The starting design was an 82-residue helical minibinder that rested its second and third helices against a ferredoxin from Actinomycetes, mainly on the target's loops. All structures and binding outcomes described here were computed rather than measured.

Target sequence: MAKDCWRISVDTEVCIGSGVCVGIAPDHFQLVDGRSQPIEERVDEDELVRDAADNCPVEAISVHDGTGRKIAPDL

Starting design: SAAVERARREVLAIIDRMIREVEPLVRRYRSDEPRRKLQQIREFVRRRPFASERQVEKELRRTNLAYFFIVPGFLERARANQ

Here is the predicted structure of the unmutated complex.
């Protein structure tokens, strides 16, 4: 069975550093040089991570589950 | 669709208002950071293929939330540099 970990990806070419992801999920995101970066790419399941991806105004964050299926953002 | 494009124009107009609202801050603190970030959201909205009015409405909610973080975050950093 795949692990119950999620994987966070941030497209640094798209990210604008609005602060939304850090504001929603401060334990999972940080701003580095004005751009969002996951603190750790592999994380335990946490709806705040999904919410951060779903609320990104430029859709720069994606989240995949342990099977590789994209779970956020929801289109 | 005409409904999607009308909704897109409405969101773009809201972002344009947000940009006007931050102009005094840009001048006061001599930094275009909040304007630049809002301009990047505006360009994303202009280019994104929206499949429905629901997707446009979702983008408006994202934009309003981003504005709420962009402006206070900028002020906090700008005031720390004084």
């Amino acid at each position: 069975m795949a692990k119950d970990c999620w994987r966070i990806s941030v497209d640094t070419e798209v990210c604008i550093g609005s602060g939304v992801c850090v504001g929603i999920a401060p334990d999972h995101f940080q701003l580095v040089d004005g751009r969002s970066q996951p603190i750790e790419e592999r994380v335990d399941e946490d709806e705040l991570v999904r919410d951060a991806a779903d609320n990104c105004p430029v859709e720069a964050i994606s989240v995949h589950d342990g099977t590789g299926r994209k779970i956020a953002p929801d289109l | 669709s005409a409904a999607v494009e009308r909704a897109r124009r409405e969101v773009l107009a809201i972002i344009d208002r947000m940009i006007r609202e931050v102009e005094p801050l840009v001048r006061r603190y001599r930094s275009d950071e909040p304007r630049r970030k809002l301009q990047q959201i505006r360009e994303f909205v202009r280019r994104r293929p929206f499949a429905s009015e629901r997707q446009v409405e979702k983008e408006l909610r994202r934009t309003n939330l981003a504005y709420f973080f962009i402006v206070p975050g900028f002020l906090e950093r700008a005031r720390a540099n004084q």

From binder helix 2, K37, Q40, I41 and F44 covered target I16, G17 and P57 to E59. From helix 3, L65, A66, F69 and I70 met target S18 to V20, G23, N55 and P57. Binder R48 and R62 both formed salt bridges with target E59, which also lay near the binder's own E59.

### Candidate 1

The binder mutations Q40V, R48H and K58N brought a large predicted loss. They replaced residues that had touched target I16, paired with target E59 and hydrogen-bonded to the backbone of target D74, respectively. The candidate could not be placed reliably on the target, so its new contacts were unknown.

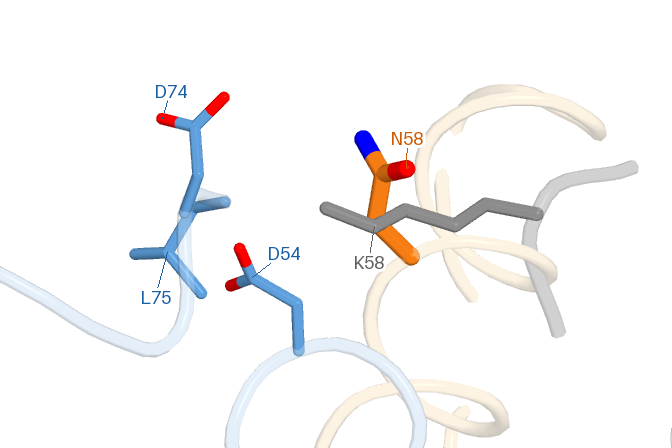
K58N, overlaid on the earlier design's pose near target D54, D74 and L75, with the old side chain gray, the new one orange and target residues blue. Dashes in these pictures mark polar contacts in a single prediction; some don't hold up in repeat predictions, and the text doesn't count them.

### Candidate 2

With Q40F, Q55V and F69A, the modelled interaction became much weaker than at the start. Binder F40 reached target V14 and V58 as well as I16, while V55 gave up a marginal contact with target L75. Binder F69 had covered target G19, V20 and G23, but alanine reached only G19. Uncovering that patch plausibly contributed, although no mutation was isolated.

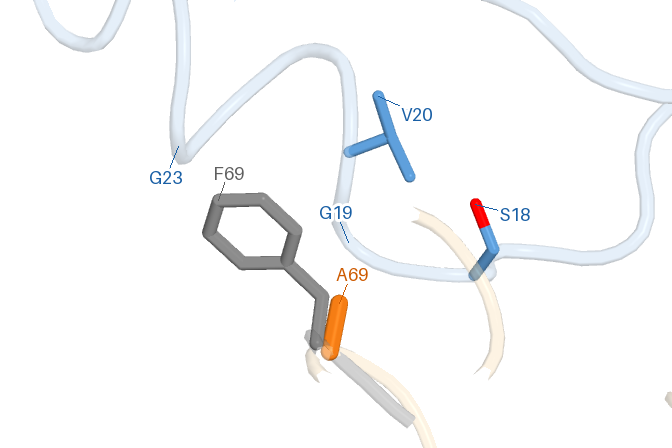
F69A beside target S18, G19, V20 and G23.

### Candidate 3

A7L, I19M and E59Q increased predicted affinity, and all three were carried forward in the new running best. Binder positions 7 and 19, in helix 1, had no lasting target contact before or after. At binder position 59, glutamine removed a negative charge near target E59 and hydrogen-bonded to the backbone of target P57. Binder K37 also gained contact with target I16. Trading repulsion for a hydrogen bond was the likeliest explanation, though E59Q was never tested alone.

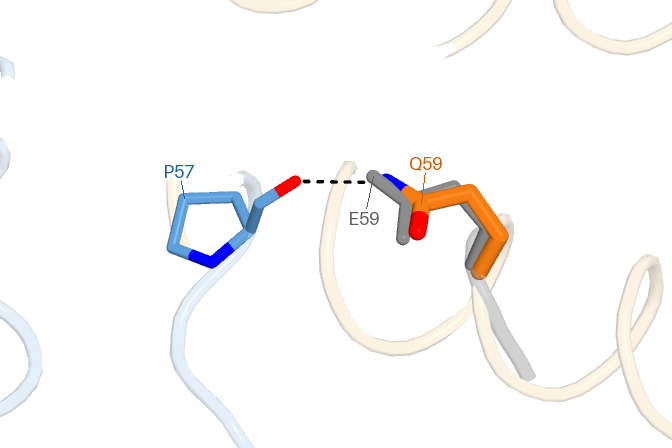
E59Q beside target P57.

### Candidate 4

K37E, R48P and R62N came out far behind the running best in the prediction. Binder E37 lost the hydrogen bond to the backbone of target G17, and P48 no longer engaged the target. Binder N62 kept its contacts with target D54, N55 and P57, but both salt bridges to target E59 were gone. Removing three positive charges probably suited this acidic target poorly, despite an added bridge from binder K58 to target D54.

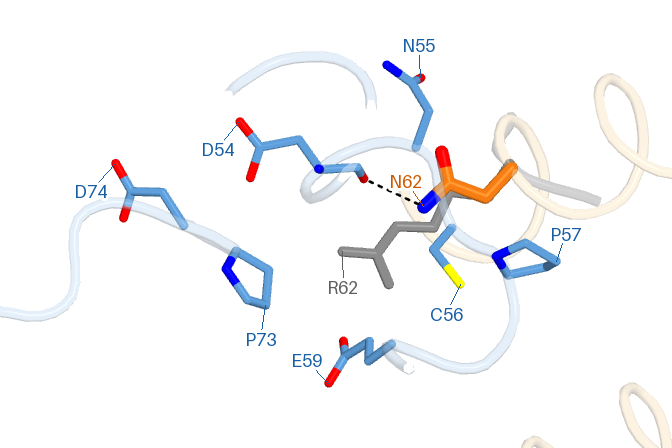
R62N with target D54 to P57 and E59.

### Candidate 5

F44M alone sharply decreased predicted affinity. The ring had lain against target P57, V58 and E59, whereas methionine only grazed the first two, and binder R48 lost its packing against target E59. A flexible chain apparently could not replace the broad aromatic face.

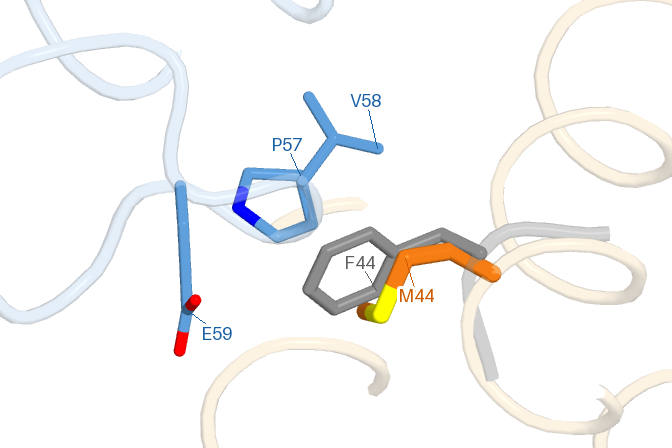
F44M beside target P57, V58 and E59.

### Candidate 6

Combining F44N, R62K and F69N gave a large predicted loss. Binder N44 hydrogen-bonded to target E59 and the P57 backbone. Binder K62 kept the salt bridge while shifting its backbone bond from target D54 to C56, and binder N69 fell short of target G23. The new polar contacts seemingly did not make up for two rings and an arginine.

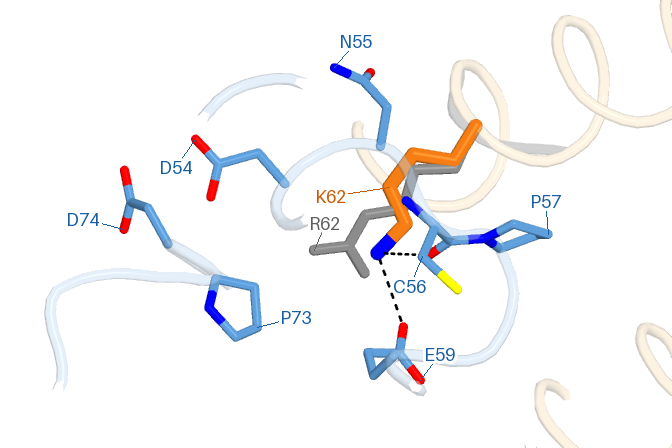
R62K with target D54 to P57 and E59.

### Candidate 7

I41V, Q59V and L65Y greatly weakened the modelled interaction. The shorter binder V41 only brushed target I16, P57 and V58, and binder V59 had no side-chain donor for the backbone of target P57. Binder Y65 added target I24 to its contacts, but binder R62 lost touch with target P57. A looser fit around that proline may have been the shared cost.

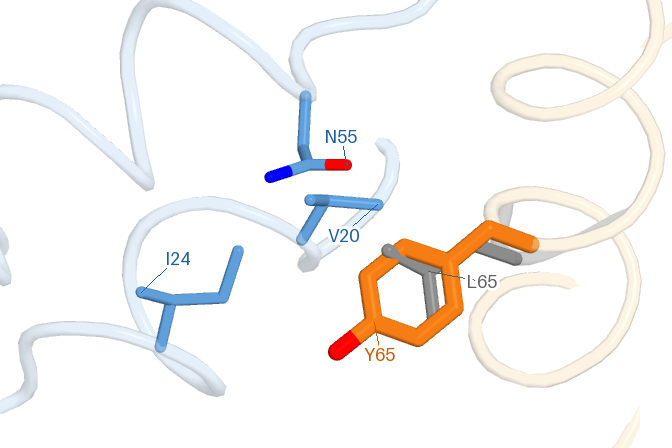
L65Y beside target V20, I24 and N55.

### Candidate 8

Predicted affinity fell steeply with I70H. Isoleucine had rested on target S18, while histidine merely skimmed it and G17. Binder K37 and R62 picked up contacts, but binder L65 lost target V20. The site appeared ill suited to a polar ring.

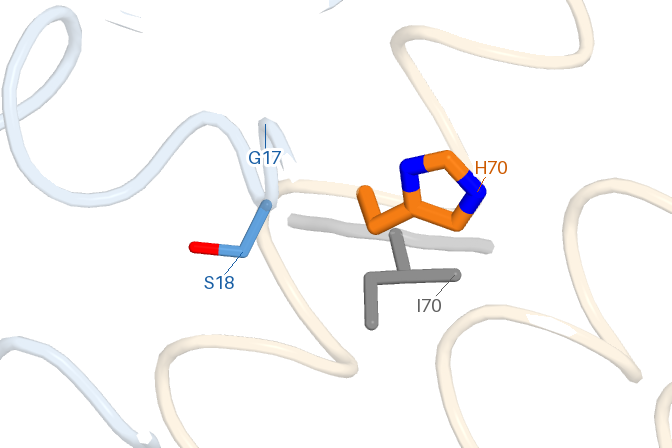
I70H beside target G17 and S18.

### Candidate 9

A66L produced a large predicted loss. Leucine touched target P57 just as alanine had, while neighbouring binder L65 came away from target V20. The extra bulk probably wedged helix 3 out of its close fit.

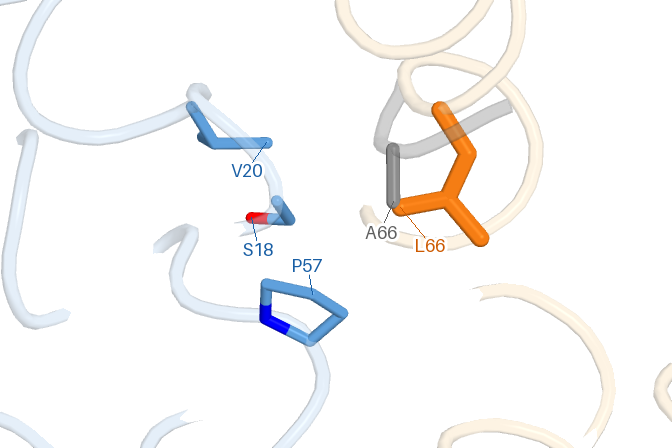
A66L with target S18, V20 and P57.

### Candidate 10

R54D, K58R and I70L came out behind in the prediction. In this comparison, binder R54 and K58 had both formed salt bridges with target D74, and neither replacement did. Binder R58 bonded to the backbone of target L75 instead, and binder L70 scarcely reached target S18. Either the altered charge or the looser packing could have been responsible.

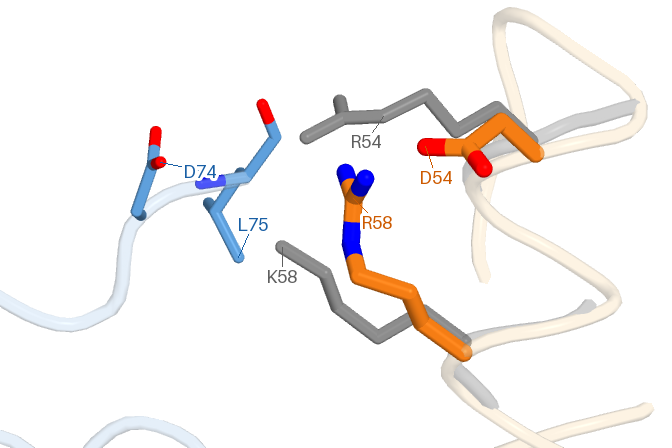
K58R and R54D near target D74 and L75.

### Candidate 11

Q55M, K58L and I70V left predicted affinity essentially unchanged, and the running best was retained. Binder M55 only grazed target L75, and binder L58 gave up the bonds to target D74, but binder V70 still sat against target S18. This suggested that contacts with the target's tail were dispensable and that valine, β-branched like isoleucine, could serve at position 70.

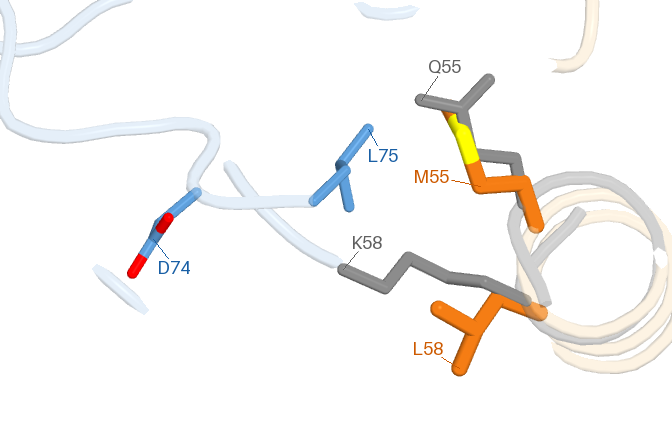
K58L and Q55M near target D74 and L75.

### Candidate 12

The modelled interaction weakened with A66V. Valine touched target V20 as well as P57, but binder L65 and I70 lost their contacts with target V20 and S18, respectively. The penalty was smaller than with leucine, consistent with crowding that grew with side-chain size.

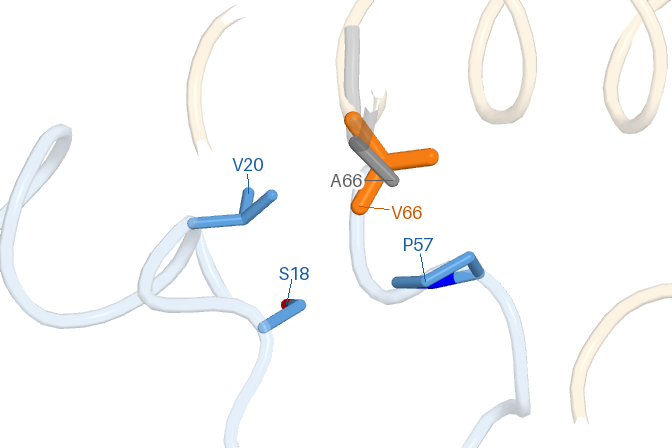
A66V with target S18, V20 and P57.

### Candidate 13

R48G, R62H and F69V decreased predicted affinity by a wide margin. They removed both arginines that had paired with target E59, along with the ring over target G19, V20 and G23. No dependable bound arrangement emerged, so the loss could not be traced to particular contacts.

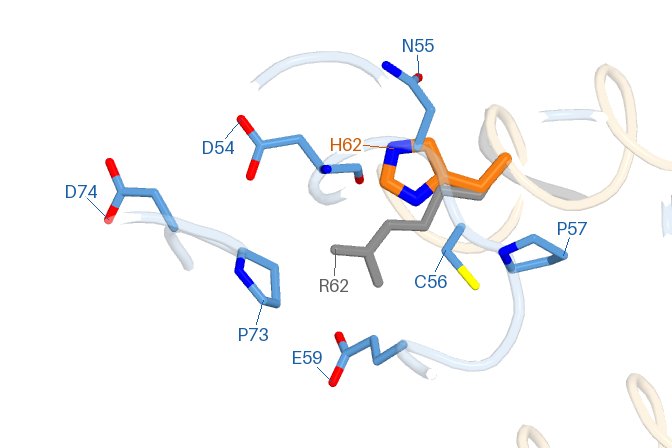
R62H with target D54 to P57 and E59.

### Candidate 14

F68H gave a predicted gain and was carried forward in the new running best. Neither side chain at this helix 3 position made persistent contact with the target, so the contacts did not explain the gain.

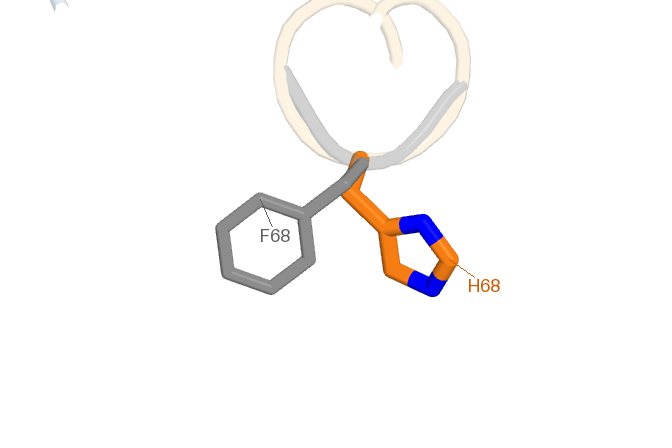
F68H, with no target residue close enough to be drawn.

### Candidate 15

I70Y fell far behind the updated running best in the prediction. Tyrosine made only glancing contact with target S18, and the backbone hydrogen bond from binder K37 moved from target G17 to I16. As with histidine, a ring seemed to fit poorly where isoleucine had packed.

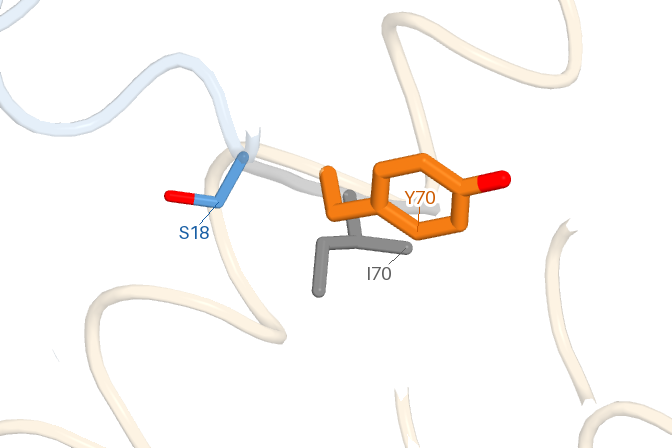
I70Y beside target S18.

### Candidate 16

K37T lowered predicted affinity. Threonine still touched target I16 but lost the hydrogen bond to the G17 backbone, probably for lack of reach. Contacts also shifted on helix 3, where binder R62 traded target D54 and P57 for C56, and binder L65 lost target V20.

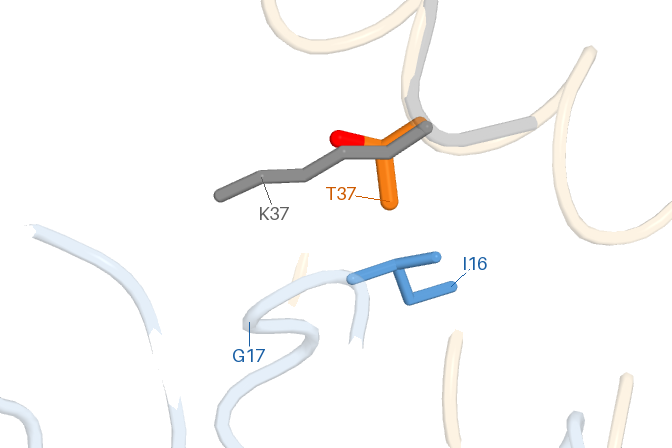
K37T beside target I16 and G17.

### The resulting design

Candidate 14 was the best overall, carrying A7L, I19M, E59Q and F68H. Its interface was modelled with confidence, and it came out far ahead of the starting design in the prediction.

Final design: SAAVERLRREVLAIIDRMMREVEPLVRRYRSDEPRRKLQQIREFVRRRPFASERQVEKQLRRTNLAYHFIVPGFLERARANQ

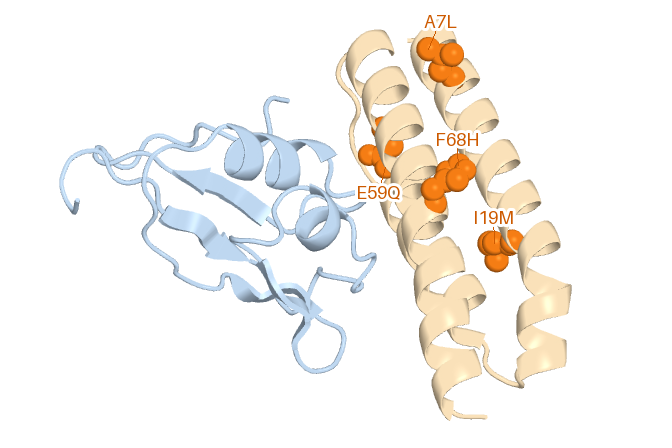
The whole final complex, with the target pale blue, the binder pale orange and side chains that differ from the start as orange spheres.

### What the target favored

The predictions favored close nonpolar packing around target P57 and the stretch from I16 to G23. Single mutations gave the firmest evidence, supporting an aromatic ring at binder position 44, a small alanine at 66, isoleucine at 70 (with valine tolerated in one combination) and a long hydrogen-bond donor such as lysine at 37. Combined mutations pointed less directly to keeping binder I41 and F69, and to meeting target E59 with binder R48, R62 and a neutral Q59. Binder positions 55 and 58 appeared more forgiving.

The predictions argued against bulk at binder position 66, rings at 70, loss of the rings at 44 and 69, and negative charge facing target E59. A larger side chain that added contacts of its own was no advantage in these models when its neighbours lost theirs.